# Substitutions in an antibody Fv against a C2 domain-containing protein

The target is a C2 domain-containing protein from Percomorphaceae.

Target sequence: NQPSIPLISIHLKLSLATLKVFQLYAEGLYGDKWTQTDGSVQVKYGNQIKNTIIISNNNNPKWKETFEFGPISINMKDKLVFSVYDEDTYWNSDLLGKCSFDLHNGKVTDSCMFDYGTFFFSYIVDVMLI

Starting Fv, with heavy (H:) and light (L:) chains each numbered sequentially: VH: EVQLVESGGGLVKPGGSLRLSCAASGYTFSKHLMHWVRQAPGKGLEWIGYISPRNGLAHYNEKFKTRFTISVDKAKNSAYLQMNSLRAEDTAVYYCTRLFDWKSRSTYWGQGTLVTVSS VL: DIQMTQSPSSLSASVGDRVTITCRASEDIDGDLAWYQQKPGKVPKLLIYDASKLQTGVPSRFSGTGSGTDYTLTISSLQPEDVATYFCQQDFSRSYTFGQGTKLEIK

Here is the predicted structure of the unmutated complex.
Amino acid sequence: NQPSIPLISIHLKLSLATLKVFQLYAEGLYGDKWTQTDGSVQVKYGNQIKNTIIISNNNNPKWKETFEFGPISINMKDKLVFSVYDEDTYWNSDLLGKCSFDLHNGKVTDSCMFDYGTFFFSYIVDVMLI
Amino acid sequence: EVQLVESGGGLVKPGGSLRLSCAASGYTFSKHLMHWVRQAPGKGLEWIGYISPRNGLAHYNEKFKTRFTISVDKAKNSAYLQMNSLRAEDTAVYYCTRLFDWKSRSTYWGQGTLVTVSS
Amino acid sequence: DIQMTQSPSSLSASVGDRVTITCRASEDIDGDLAWYQQKPGKVPKLLIYDASKLQTGVPSRFSGTGSGTDYTLTISSLQPEDVATYFCQQDFSRSYTFGQGTKLEIK
């Protein structure tokens, strides 16, 4: 007699997450002596890269963009990377600072401190079962 | 010319406390992070943490977070490292340093101050 | 924190030799790696930033390569003045972790 094998119909569950990045702002960005900073932020997660607009002549910019990264892997092994620039002419962007974060479920608000200012952000990760 | 000068090192018994100072000159103090790094005799470099003089907020290596505190006095262009509950393994030369930043592409180190923790 | 492991811990080589020092990060650091040189009795000096870019004033015999978790410092032809301890350092996260160092001596 063959023992009954439990027929577990395991549908492969692709567990995905979404990532929203928002409430992006900075304080105390320093540009040229004669003008304030023309600030922008690059936000990277895995292979996805998103950029804010440039806010000209403002050392304390508040960017209004909300970036959606998704679907992303539930293991969240990639880092969320911010690069803050002082945009110059057509040829030139000066990196003011770069920082990275491990993602956590739920909403996170945090900051990066650079020599040339402090950058603030929020993100939210929502996990979806498919 | 950028200069960083540490002071306040010396001999202290285990369990004791010591405050190190870093006097900075030759640059706008509030524009640059200040790091503390240590080096035990014959050993490698160990990053302790940094502080932003602009807002007074600090970030620490988790190893030191409970015993060490970094602070600044902008009026004196100075940073401080408060070390509590000292142990023999805290014996090291302590440096204040401006580590590499992307815009200036420069680094600056003080000459260090020796802390010896011994009975 | 991201841990940085250097290899070897020490090495001895002759003038003119090609010397290679490696650094492994515990996770991908996106090329955000610096190499420092510390001569005996001196403070550390930056050699390489951004994994491969040579700092101003550093001799061209020094070079850096690598990506992801694995990085290499190479001295193409060792000179007597290169006696030093070499450190890698990452600044990809908010912590600024150093490798344990590689002591380089002349035979």

All structures and effects described here are computed, and none comes from a binding measurement.

## H:p.Ser52Asp/H:p.Lys103Thr/L:p.Asp30Glu

In the starting design, H:Ser52 rests against target Met113 (target residues carry no prefix). H:Lys103 pairs with Asp86 and touches Leu96 and Tyr116, while L:Asp30 forms salt bridges with Lys44 and Lys98. Predicted affinity decreases sharply. No reliable binding mode emerges, and the three substitutions cannot be separated, so the starting design remains the parent.

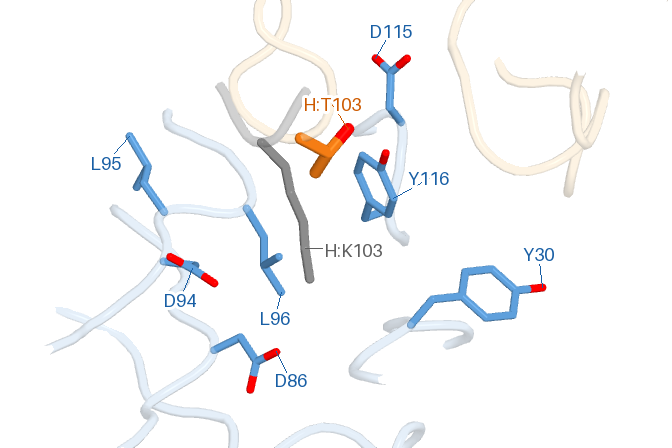
H:p.Lys103Thr, overlaid on the parent's pose near Asp86, Leu96 and Tyr116, with the old side chain gray, the new one orange and target residues blue. Dashes in these pictures mark polar contacts in a single prediction; some don't hold up in repeat predictions, and the text doesn't count them.

## L:p.Asp30Leu

This trial changes only L:Asp30, the partner of Lys44 and Lys98. The predicted effect is strongly negative, and the Fv cannot be placed with confidence. Leucine cannot pair with lysine, which suggests that this basic patch needs an opposing charge.

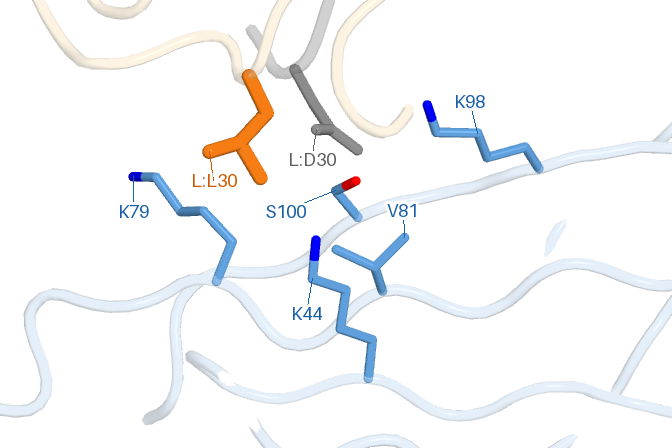
L:p.Asp30Leu with target Lys44 and Lys98.

## H:p.Asp101Ser

H:Asp101 lies against target Asp115, bringing two negative charges together. The variant is predicted to bind better and becomes the parent. Serine hydrogen-bonds to Asp115, probably replacing repulsion with attraction. Nearby, H:Lys31 gains contact with Tyr116, and H:Trp102 with Gly97.

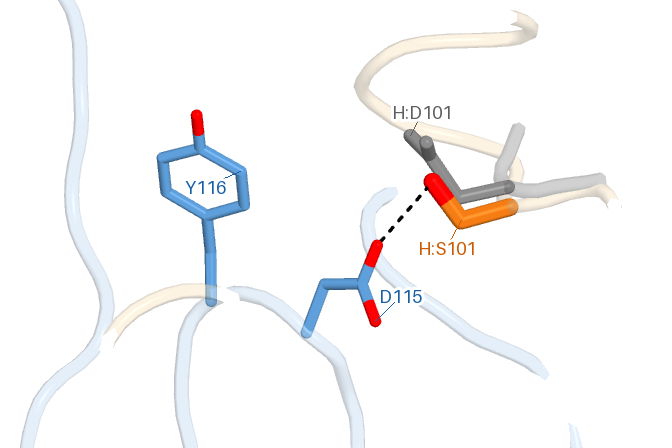
H:p.Asp101Ser with target Asp115 and Tyr116.

## H:p.Lys103Phe

In the new parent, H:Lys103 leans on Leu96 and Tyr116. With phenylalanine, predicted affinity decreases steeply. The modelled complex is too uncertain to explain why, although a rigid ring may fit poorly where a flexible, charged chain lay.

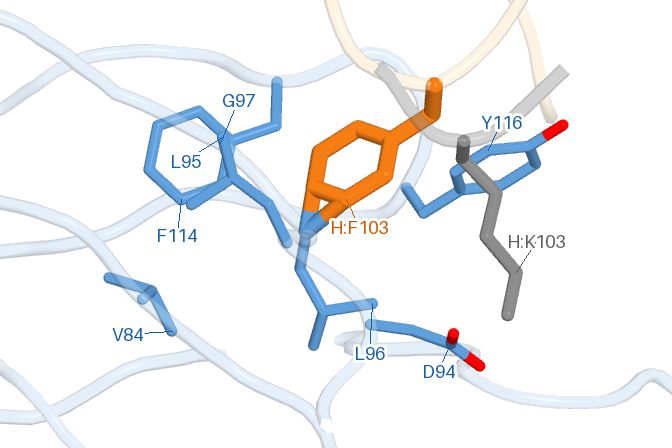
H:p.Lys103Phe with target Leu96, Phe114 and Tyr116.

## L:p.Arg94Asn

L:Arg94 lies against Phe101, forms a salt bridge with Asp110 and hydrogen-bonds to the Ser111 backbone. This variant is predicted to bind much worse. Asparagine merely grazes Ser111, apparently lacking the reach and charge to do more, and heavy-chain contacts with Tyr116 and Gly97 also disappear.

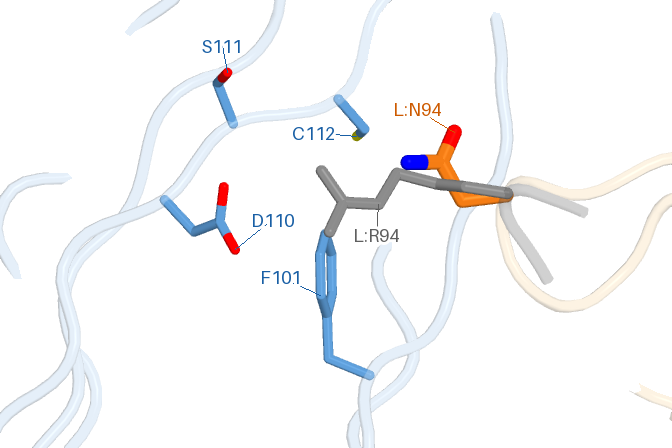
L:p.Arg94Asn with target Phe101, Asp110 and Ser111.

## L:p.Ser93Thr

L:Ser93 makes only glancing contact with Ser100. The predicted effect is positive, and threonine is carried forward. It packs against Lys79, plausibly through its added methyl group, although H:Lys31 and H:His32 lose their packing against Tyr116.

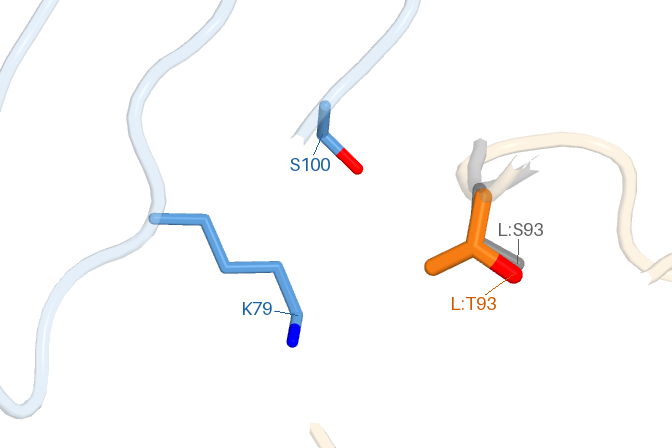
L:p.Ser93Thr with target Lys79 and Ser100.

## H:p.Ser30Thr/H:p.Tyr50Val/H:p.Trp102Tyr

H:Ser30 has no persistent target contact, H:Tyr50 touches Met113, and H:Trp102 sits against Leu95. Predicted affinity increases, so all three substitutions enter the parent. H:Thr30 stays clear of the target, H:Val50 only brushes Met113, and H:Tyr102 retains Leu95. These contacts do not explain the gain, and no single substitution can be credited.

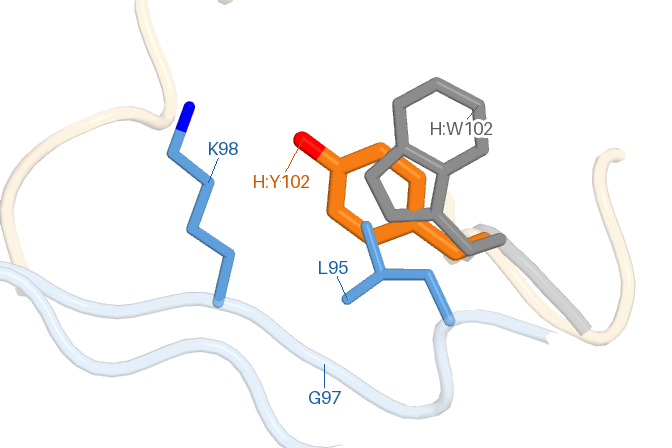
H:p.Trp102Tyr with target Leu95, Gly97 and Lys98.

## H:p.Arg54Lys/H:p.Leu57Val/H:p.Lys103Leu

H:Arg54 skims Gly28 and the Asp115–Gly117 loop, H:Leu57 contacts Met113, and H:Lys103 rests on Tyr116. Together the substitutions have a negative predicted effect. H:Lys54 grazes only Gly28, H:Val57 keeps Met113, and H:Leu103 touches Tyr30, Leu96 and Tyr116. Losses elsewhere may outweigh this added packing: H:Ser52 leaves Met113, and H:Asn55 loses its hydrogen bond to Thr118.

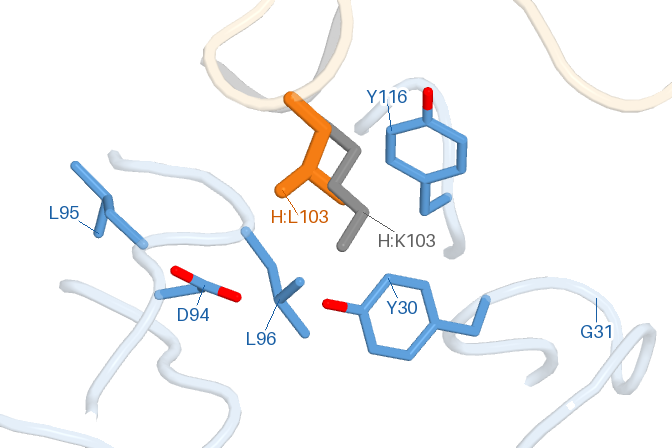
H:p.Lys103Leu with target Tyr30, Leu96 and Tyr116.

## H:p.Ser52Gly/H:p.Ser101Gly/H:p.Tyr102Phe

The parent uses H:Ser52 against Met113, H:Ser101 to hydrogen-bond with Asp115, and H:Tyr102 against Leu95. A large decrease in predicted affinity follows. H:Phe102 adds contacts with Gly97 and Lys98, but both glycines nearly lose their partners, and H:His32 releases Asp115. Losing two hydrogen bonds to Asp115 is a plausible cause, though this trial does not isolate it.

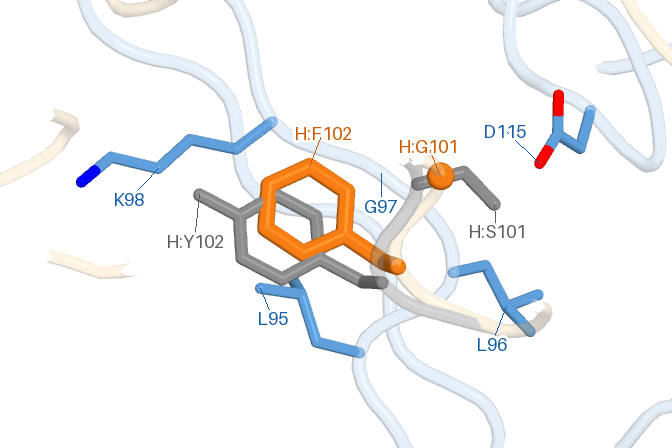
H:p.Ser101Gly/H:p.Tyr102Phe with target Leu95, Gly97, Lys98 and Asp115.

## H:p.Lys31Tyr

H:Lys31 lies against target Tyr30. Predicted affinity is essentially unchanged, and the parent is retained. The new tyrosine packs against Tyr30 and Tyr116, hydrogen-bonding to the former and, backbone to backbone, to the latter. L:Thr93 meanwhile loses Lys79, which may offset these gains.

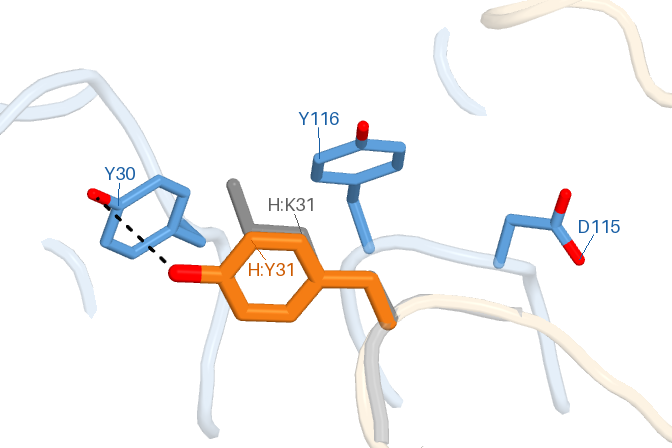
H:p.Lys31Tyr with target Tyr30 and Tyr116.

## H:p.Ser52Asn/H:p.Leu57Met/L:p.Phe92Trp

H:Ser52 and H:Leu57 both touch Met113. L:Phe92 lies across Lys79, Val81, Lys98 and Ser100, and its backbone hydrogen-bonds to Ser100. The combination is predicted to bind far worse. Both heavy-chain positions keep Met113, H:Asn52 bonds to Thr118, and H:Arg54 gains Tyr30. L:Trp92 retains its neighbours but loses the backbone-to-backbone bond, while L:Asp32 and L:Thr93 stop packing against Lys98 and Lys79, respectively. The larger ring may unsettle this region, but the other substitutions could contribute.

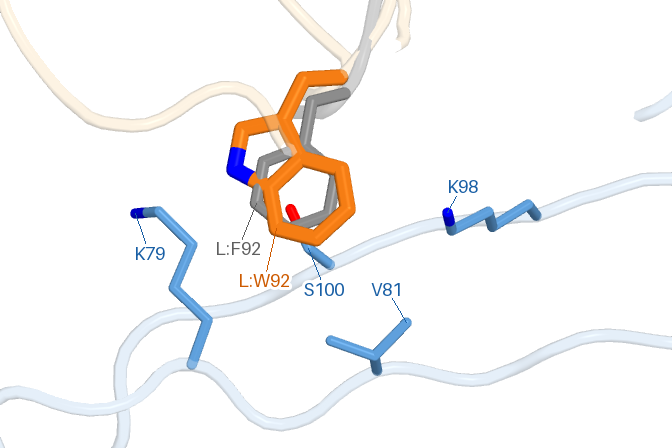
L:p.Phe92Trp with target Lys79, Val81, Lys98 and Ser100.

## H:p.Ile51Trp

H:Ile51 has marginal contact with Met113. For tryptophan, the predicted effect is strongly negative. It makes no lasting target contact, so the interface offers little explanation; its bulk may distort the loop that presents H:Ser52 and H:Leu57.

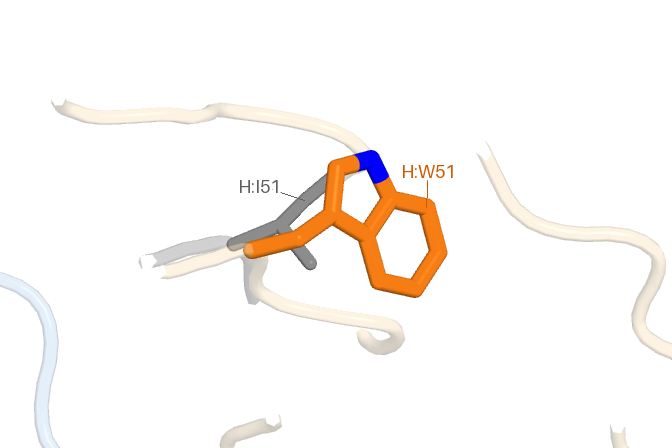
H:p.Ile51Trp, with no target residue near enough to draw.

## L:p.Arg94Phe

This trial returns to L:Arg94 and its contacts with Phe101, Asp110 and Ser111. Predicted affinity decreases. Phenylalanine packs against Cys99, Phe101 and Cys112 but forms neither the salt bridge nor the hydrogen bond. As with asparagine, losing those interactions is the likely cost, and nonpolar contact appears not to repay it.

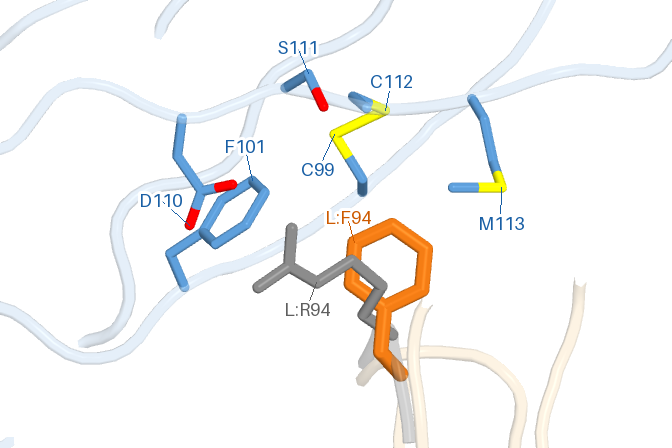
L:p.Arg94Phe with target Cys99, Phe101, Asp110 and Cys112.

## H:p.Arg54Asn

H:Arg54 lightly touches Gly28, Asp115, Tyr116 and Gly117. The predicted effect is neutral, and the parent stands. Asparagine has no stable target contact, suggesting that the arginine contributes little here.

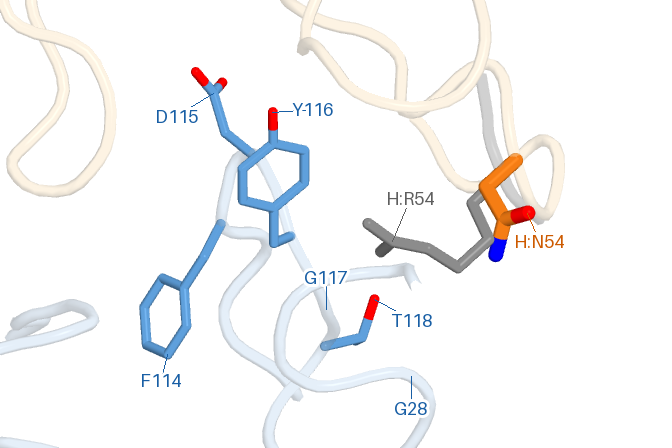
H:p.Arg54Asn with target Gly28, Asp115, Tyr116 and Gly117.

## H:p.Ala58Val

H:Ala58 sits at the fringe of Met113. The variant is predicted to bind about as well as the parent and is not adopted. Valine likewise only grazes Met113, so its extra bulk seems to add no useful contact.

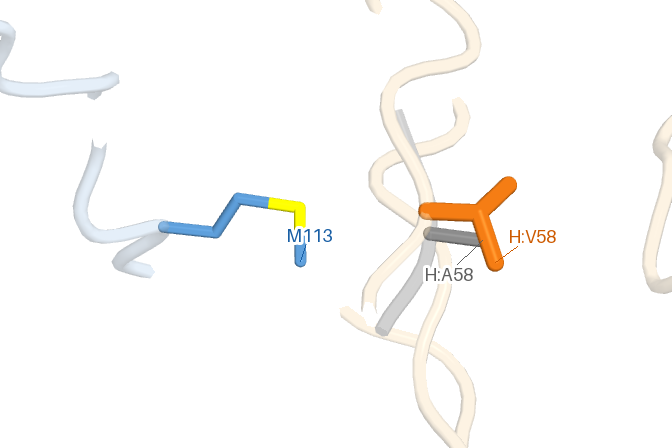
H:p.Ala58Val with target Met113.

## The final design

The best design carries H:p.Ser30Thr/H:p.Tyr50Val/H:p.Asp101Ser/H:p.Trp102Tyr/L:p.Ser93Thr. It is predicted to bind far better than the starting Fv, with a confidently modelled interface.

Final sequence: VH: EVQLVESGGGLVKPGGSLRLSCAASGYTFTKHLMHWVRQAPGKGLEWIGVISPRNGLAHYNEKFKTRFTISVDKAKNSAYLQMNSLRAEDTAVYYCTRLFSYKSRSTYWGQGTLVTVSS VL: DIQMTQSPSSLSASVGDRVTITCRASEDIDGDLAWYQQKPGKVPKLLIYDASKLQTGVPSRFSGTGSGTDYTLTISSLQPEDVATYFCQQDFTRSYTFGQGTKLEIK

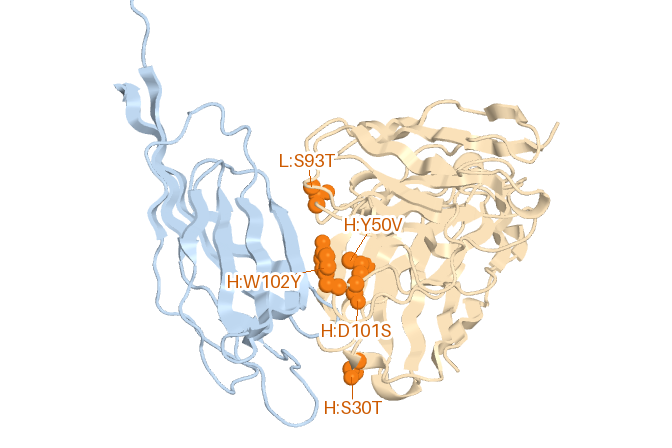
The final complex, with the target pale blue, the binder pale orange and side chains that differ from the start as orange spheres.

## What the target wants from a binder

On the heavy chain, the predictions favor neutral hydrogen-bonding partners for target Asp115: H:Ser101, H:His32 and the backbone of H:Leu33. H:Leu33, H:Ser52, H:Leu57 and H:His59 surround Met113, H:Asn55 bonds to Thr118, and the aromatic H:Tyr102 covers Leu95. Every variant replacing H:Ser52 or H:Lys103 is predicted to bind worse, although only H:p.Lys103Phe is tested alone.

On the light chain, they favor complementary charge, with L:Asp30 and L:Asp32 facing Lys98, and L:Arg94 reaching Asp110. L:Phe92 supplies a ring beside Val81 and backbone bonds to Ser100, while the small, branched L:Thr93 meets Lys79.

The predictions argue against an acid at H:101, a neutral replacement for L:Asp30 or L:Arg94, and a bulky ring at H:51 or H:103. The single substitutions tried at H:31, H:54 and H:58 make little predicted difference, even where they add contacts.